Interviewer: What surface does the minibinder cover on this shikimate kinase from a gammaproteobacterium?

Target: MSVANNICLVGPMGAGKSTIGKKLATRLGMAFIDCDDEIEARTGTTISVIFDIEGETGFRDREEKILTELLDLSDSIIATGGGCVTRENNRALLHSANTVIYLSTDVQEQLKRTSKSRHRPLLDTPDRESRLVEMANIRDPLYAEVATITIHSQGRKATTVVQEIIDQLDHENANR

Starting binder: SVAERKVQRIMRFMDEMGLTDEQIDAIAAKLREYLATGSEEALRQARILAFDYFRGNSEAAFMTWDFIKDVLQ

This is the structural model for those sequences.
Amino acid sequence: MSVANNICLVGPMGAGKSTIGKKLATRLGMAFIDCDDEIEARTGTTISVIFDIEGETGFRDREEKILTELLDLSDSIIATGGGCVTRENNRALLHSANTVIYLSTDVQEQLKRTSKSRHRPLLDTPDRESRLVEMANIRDPLYAEVATITIHSQGRKATTVVQEIIDQLDHENANR
Amino acid sequence: SVAERKVQRIMRFMDEMGLTDEQIDAIAAKLREYLATGSEEALRQARILAFDYFRGNSEAAFMTWDFIKDVLQ
């Protein structure tokens, strides 16, 4: 760990990047930065307004700019948005980073972690599942491509996942 | 109607994504206005609400809005 300047977290929504990232930052004495929050902080506006004026393309441009700037920081845990890896320039930036942790989870766990309907008992259709499957098919290979460490978070408590990350980071330092 | 079937499908998706009944009803009202009148401002307001309600989770907002657009088309 002593040689790492920052740690990037990648993975789909529902993988726990923010929760795990905050706990990891506390355990390691590092700052925690969420890219979406940082985009809003630096622009002085919301992602809603960015999208309204510049569309998704404008958001992705700002996401790329923020990642570039954040990778110059030290002692930071950076949680990236789930779509960050879809741009080639972002993948190149992540390849140059010291440590990229892929928080892997399957679609079934995403469904569980991102949904809980109690008030509209309508007939279930597979719309949300189909969207999550489509996204996973495109993005999971990209997460795997940029990762230096892959951690399976499937239904595990955040504290357990954080300890496994620390154990793997310590193991890698011992083997240097 | 076709229009109301579209709105109900969208409402269910938003419920599955975790929005509250009040949030869903606010977006649905704008979508019904759009479908009844063609008002692009109503459609824009629905988009603004969706992104505001998913603040902090841009990918959920993008996925939900893409789904809404696909159903409306």
């Amino acid at each position: 760990m002593s040689v790492a300047n920052n740690i990037c977290l990648v993975g789909p929504m529902g993988a726990g990047k923010s929760t795990i990232g905050k706990k990891l930052a506390t355990r390691l004495g590092m700052a925690f930065i969420d890219c979406d929050d940082e985009i809003e902080a630096r622009t002085g506006t919301t992602i809603s307004v960015i999208f309204d004026i510049e569309g998704e393309t404008g958001f992705r441009d700002r996401e790329e700019k923020i990642l570039t700037e954040l990778l110059d920081l030290s002692d930071s845990i950076i949680a990236t948005g789930g779509g960050c890896v879809t741009r080639e320039n972002n993948r190149a930036l992540l390849h140059s980073a010291n440590t990229v942790i892929y928080l892997s989870t399957d679609v079934q766990e995403q469904l569980k972690r991102t949904s809980k309907s109690r008030h509209r008992p309508l007939l279930d259709t597979p719309d949300r599942e189909s969207r999550l499957v489509e996204m996973a098919n495109i993005r999971d290979p990209l997460y795997a491509e940029v990762a230096t460490i892959t951690i399976h978070s499937q239904g595990r408590k955040a504290t357990t996942v954080v300890q496994e990350i620390i154990d793997q980071l310590d193991h890698e330092n011992a083997n240097r | 109607s076709v229009a109301e079937r579209k709105v109900q499908r969208i409402m269910r998706f938003m419920d599955e994504m975790g929005l509250t009944d009040e949030q869903i009803d606010a977006i649905a009202a704008k979508l019904r206005e759009y479908l009844a009148t063609g008002s692009e401002e109503a459609l824009r307001q629905a988009r603004i609400l969706a992104f505001d309600y998913f603040r902090g989770n841009s990918e959920a907002a993008f996925m939900t809005w893409d789904f809404i657009k696909d159903v409306l088309q």

Designer: A largely helical one, with hydrophobic patches around the target's Phe51 and Met135 bordered by aspartates and arginines. All structures and outcomes here come from computation, not laboratory measurement.

Interviewer: How does the candidate with A50L and M63F fare?

Designer: It ranks better than the start and becomes the incumbent. In binder helix 4, Phe63 keeps methionine's contacts with the target's Met13, Arg131, Leu132 and Met135, and adds Arg128. The ring may fill that patch more fully, though Leu50, without steady target contact in helix 3, could contribute.

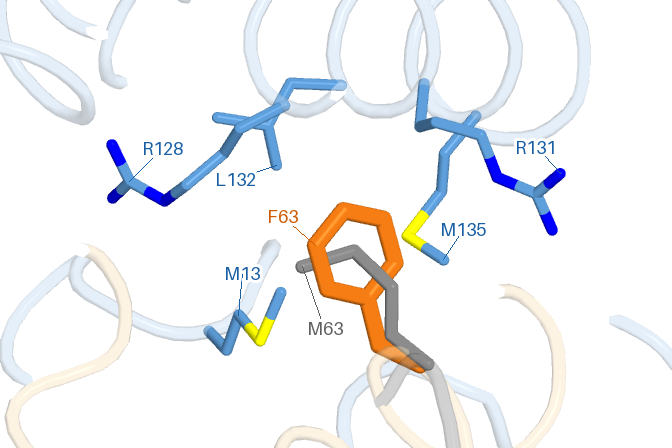
M63F beside target Met13, Arg128 and Met135, with the old side chain gray, the new orange and target residues blue, as in every close-up. Throughout, dashed lines are the polar contacts of just the one model drawn; the description keeps to bonds found in a majority of the models.

Interviewer: What about D21E, D52V, S58M and E59F?

Designer: Predicted binding is far weaker, with no reliable pose. In helix 4, the incumbent's Ser58 hydrogen-bonds to target Asp36, and its Glu59 forms salt bridges with target Arg60 and Arg139. Hydrophobic side chains cannot reproduce those polar interactions, a plausible cause.

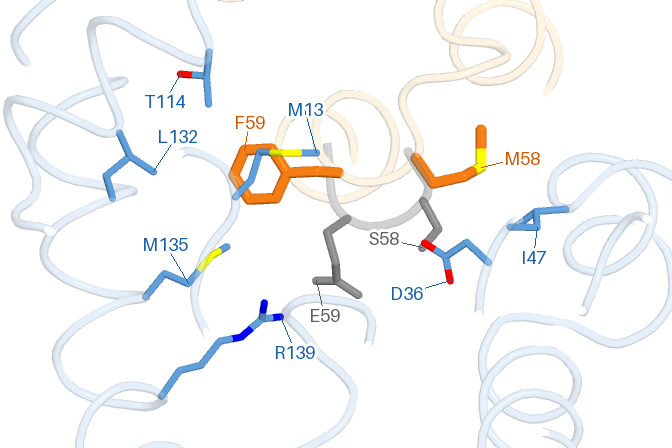
E59F and S58M near target Asp36, Ile47 and Arg139.

Interviewer: And F13L, D15E, D52A and F62I?

Designer: That candidate scores below the incumbent. In binder helix 1, Leu13 loses phenylalanine's contact with target Arg131. In helix 4, Ile62 keeps the target's Phe51 and Phe59 but loses Glu56 and Arg60. Reduced packing may matter, but no mutation is isolated.

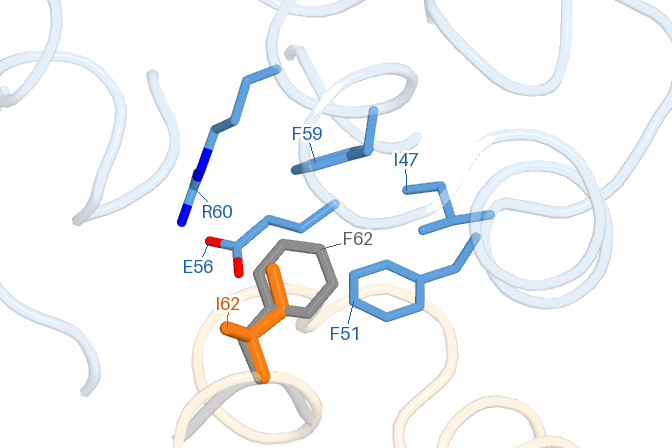
F62I among target Phe51, Glu56, Phe59 and Arg60.

Interviewer: Where do D15W, E16H, R47K and I48K leave it?

Designer: Ranking far worse. Binder Trp15 gains contact with target Arg120, and His16 with Arg128. In helix 3, however, Lys47 loses arginine's salt bridge to target Asp52, which may outweigh those gains.

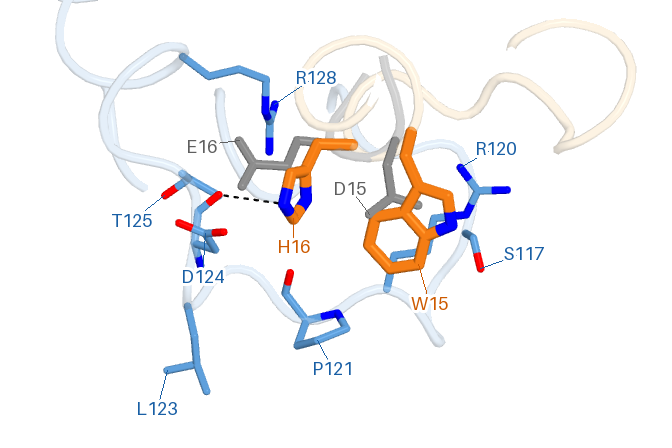
E16H and D15W near target Arg120, Asp124 and Arg128.

Interviewer: What happens with E59W and F63S?

Designer: The candidate scores far below the incumbent and cannot be placed confidently. Tryptophan removes the binder's charge facing target Arg60 and Arg139, while serine is probably too small and polar for the Met135 patch. Either could be responsible.

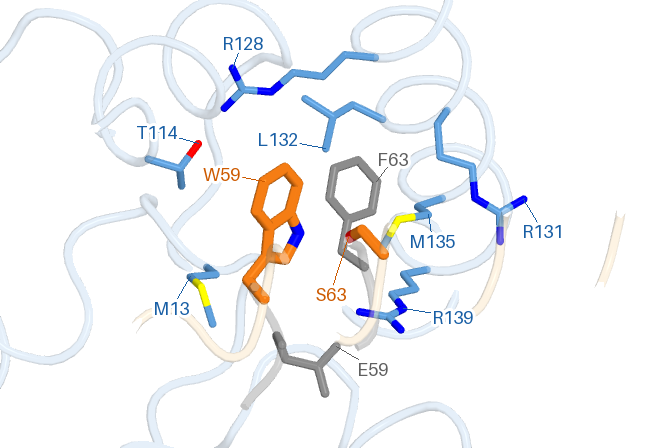
E59W and F63S near target Met13, Met135 and Arg139.

Interviewer: How about L19F, G56S, F67Y and D70E?

Designer: Predicted binding is weaker. The binder's loop residues Phe19 and Ser56 gain hydrogen bonds to target Arg118 and Asp37, respectively. In helix 4, Tyr67 adds one to target Asp127, and Glu70 preserves the salt bridge to Arg131. These contacts leave the decline unexplained.

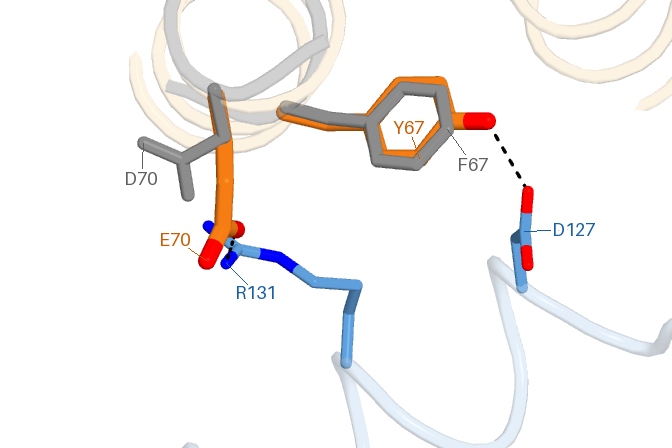
F67Y and D70E beside target Asp127 and Arg131.

Interviewer: And L19S, D21R, F51L and R55Y?

Designer: Together they rank far worse. Reversing the charge at binder position 21, in helix 2, removes a salt bridge to target Arg118. The loop's Tyr55 trades target Thr46 for Glu40. In helix 3, Leu51 still meets target Ser48 and Phe51, perhaps less snugly than an aromatic ring.

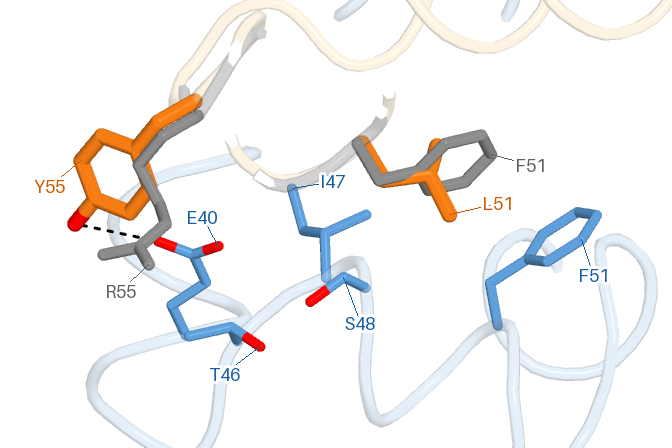
F51L and R55Y near target Glu40, Thr46 and Phe51.

Interviewer: What do R12Q, E16D, E59A and F62W do?

Designer: Predicted binding is much weaker, and the pose is uncertain. Binder Arg12 and Glu16 previously touch target Thr125. Ala59 cannot pair with the target's arginines, and Trp62 may crowd target Phe51 and Phe59.

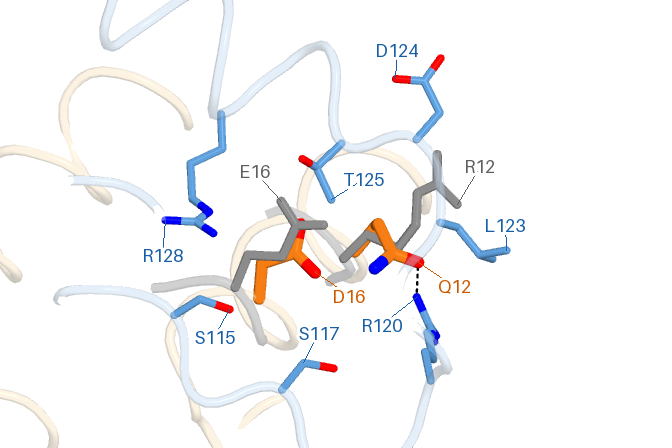
E16D and R12Q near target Asp124, Thr125 and Arg128.

Interviewer: How do D21P, I24V, E59D and F62I compare?

Designer: They score above the incumbent, and this candidate replaces it. Binder Asp59 loses target Arg60 and Gly83, but keeps the Arg139 salt bridge and now touches Met13. A shorter acid may fit well here. Ile62 again packs against target Phe51 and Phe59, so it is tolerated in this combination. Pro21 gives up the bridge to target Arg118, and Val24 makes no steady contact. The contacts alone cannot assign credit.

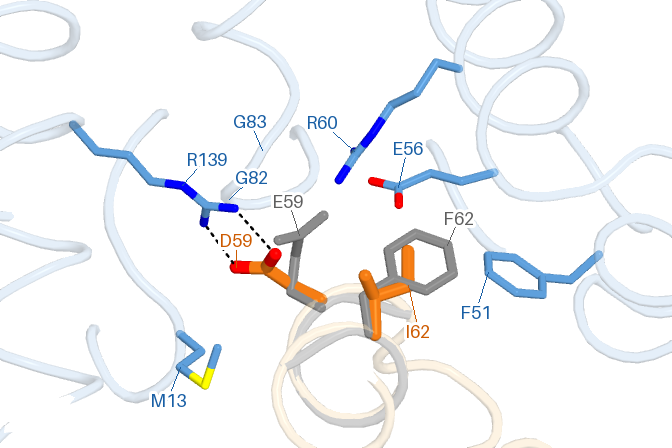
E59D and F62I near target Met13, Phe51 and Arg139.

Interviewer: What about E16V and F51V?

Designer: The pair ranks worse. The incumbent's Glu16, in helix 1, forms a salt bridge with target Arg128, which valine cannot. Binder Val51 keeps phenylalanine's partners, but nearby Arg47 loses target Phe51 and Asp52. The missing charge pairs may explain it.

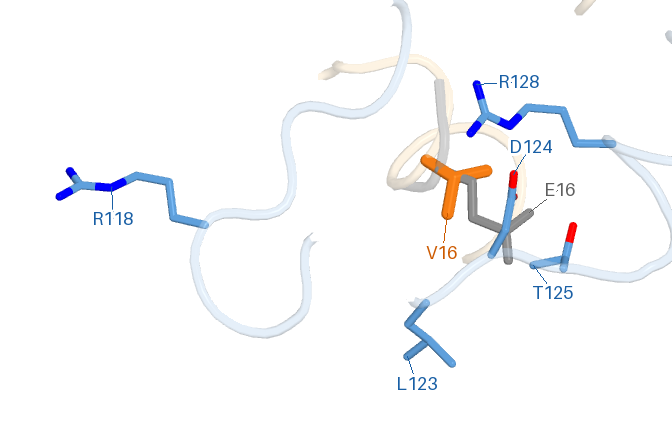
E16V near target Thr125 and Arg128.

Interviewer: And E16F, M17V, F51W and S58Q?

Designer: This candidate falls far below the incumbent, without a dependable pose. Binder Glu16 and Met17, both contacting target Arg128, are replaced, while larger side chains at 51 and 58 may crowd target Ile47.

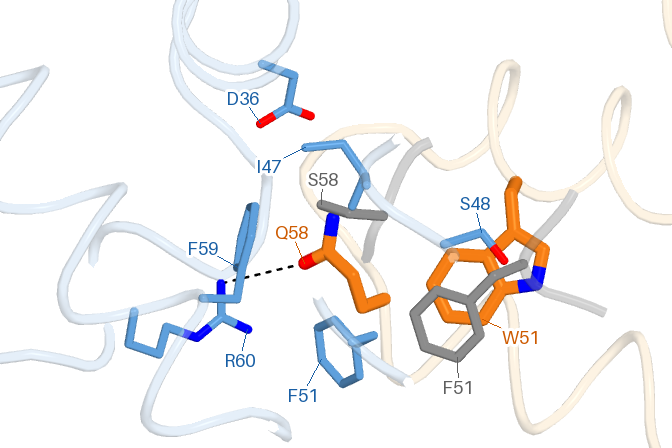
S58Q and F51W near target Asp36, Ile47 and Phe51.

Interviewer: What comes of R44E, I48M, N57L and S58Q?

Designer: Much weaker predicted binding. In binder helix 3, Glu44 turns a salt bridge with target Asp52 into a likely repulsion. Gln58 touches target Asp36 without serine's hydrogen bonds, and binder Asp59 loses target Arg139 and approaches the like-charged Asp36. Several polar anchors seem to suffer together.

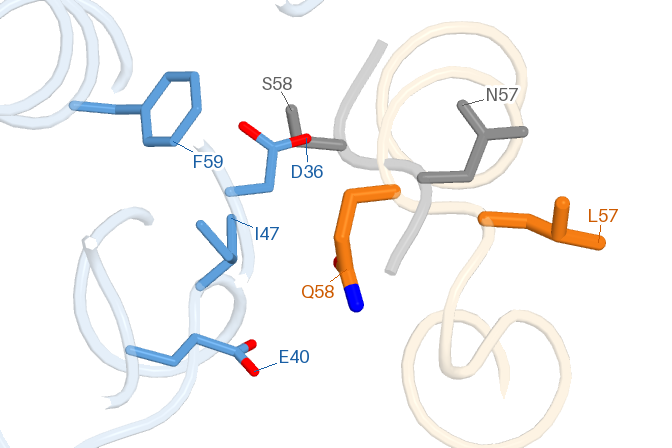
S58Q and N57L near target Asp36 and Ile47.

Interviewer: How do R9K and F51R fare?

Designer: They rank far worse, and no convincing pose emerges. In helix 1, lysine keeps the charge that binder Arg9 offers target Asp127. Arg51 brings a charge to the target's hydrophobic Ile47 and Phe51, making it the likelier culprit.

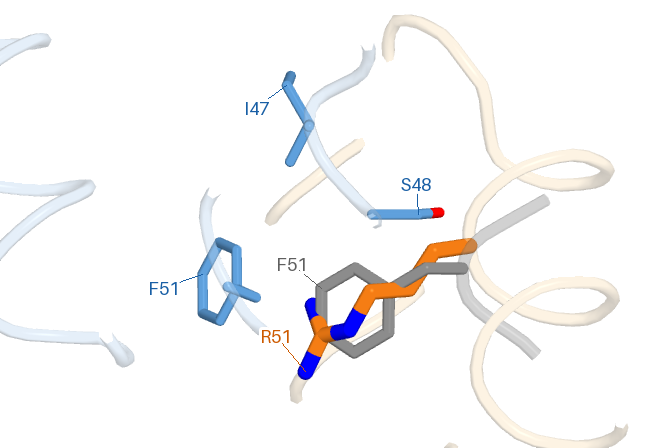
F51R facing target Ile47, Ser48 and Phe51.

Interviewer: And R44N, S58K, D59Y and F67G?

Designer: The score is far below the incumbent's, with placement unresolved. The binder gives up the side chains that pair with target Asp52, Asp36 and Arg139, plus the ring lying against Asp127 and Arg131. Any of these losses could matter.

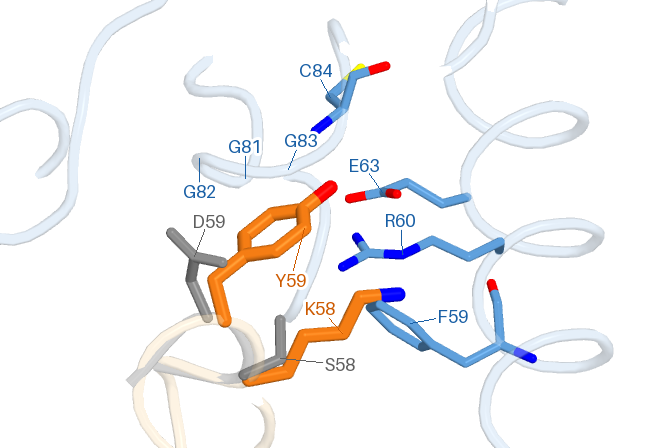
D59Y and S58K, overlaid on the earlier design's pose, near target Phe59, Arg60 and Gly82.

Interviewer: What about R47F and S58D?

Designer: Predicted binding is far weaker, and the pose is in doubt. Binder Phe47 cannot keep arginine's salt bridge with target Asp52, and Asp58 would put a negative charge beside target Asp36. Both look unfavorable.

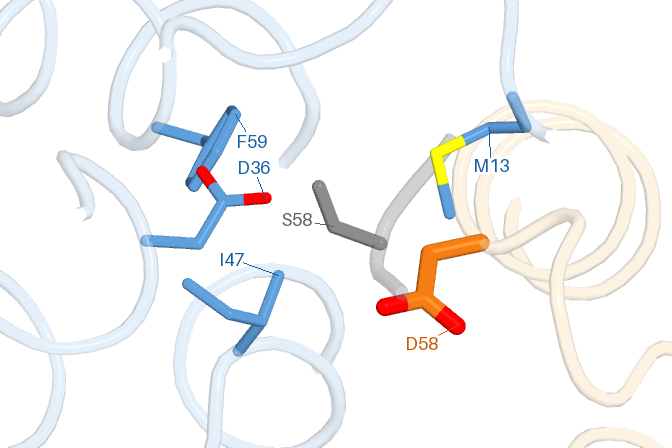
S58D near target Asp36, Ile47 and Phe59.

Interviewer: Which design ranks best overall?

Designer: The one carrying A50L, M63F, D21P, I24V, E59D and F62I. It ranks far better than the start, with a confidently predicted interface.

Final binder: SVAERKVQRIMRFMDEMGLTPEQVDAIAAKLREYLATGSEEALRQARILLFDYFRGNSDAAIFTWDFIKDVLQ

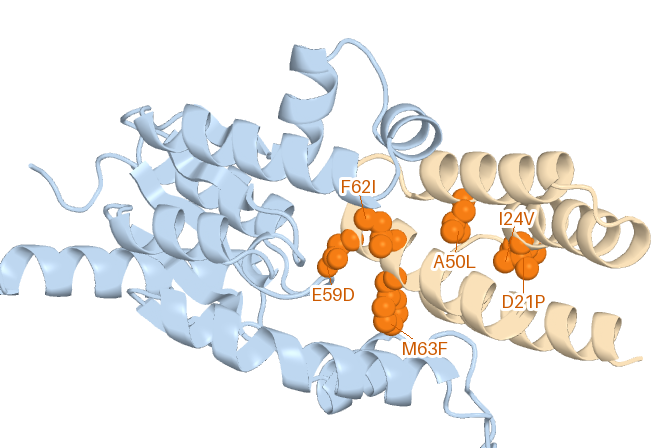
The final complex, with the target pale blue, the binder pale orange and side chains that differ from the start as orange spheres.

Interviewer: What does this target want from a binder?

Designer: The predictions favor hydrophobic packing framed by complementary charges. Binder Phe51 and Ile62 cover target Phe51, Phe63 occupies the Met135 patch, and Phe13 and Phe67 lie against Asp127. Small, polar Ser58 hydrogen-bonds to target Asp36, and an acid at 59 meets Arg139. Binder Arg44 and Arg47 pair with target Asp52, Arg9 with Asp127, Glu16 with Arg128, and Asp70 with Arg131.

The predictions disfavor candidates that enlarge Ser58, remove the acid at 59, or replace Phe51, Arg44 or Arg47. Since mutations always come in groups, each preference remains an inference.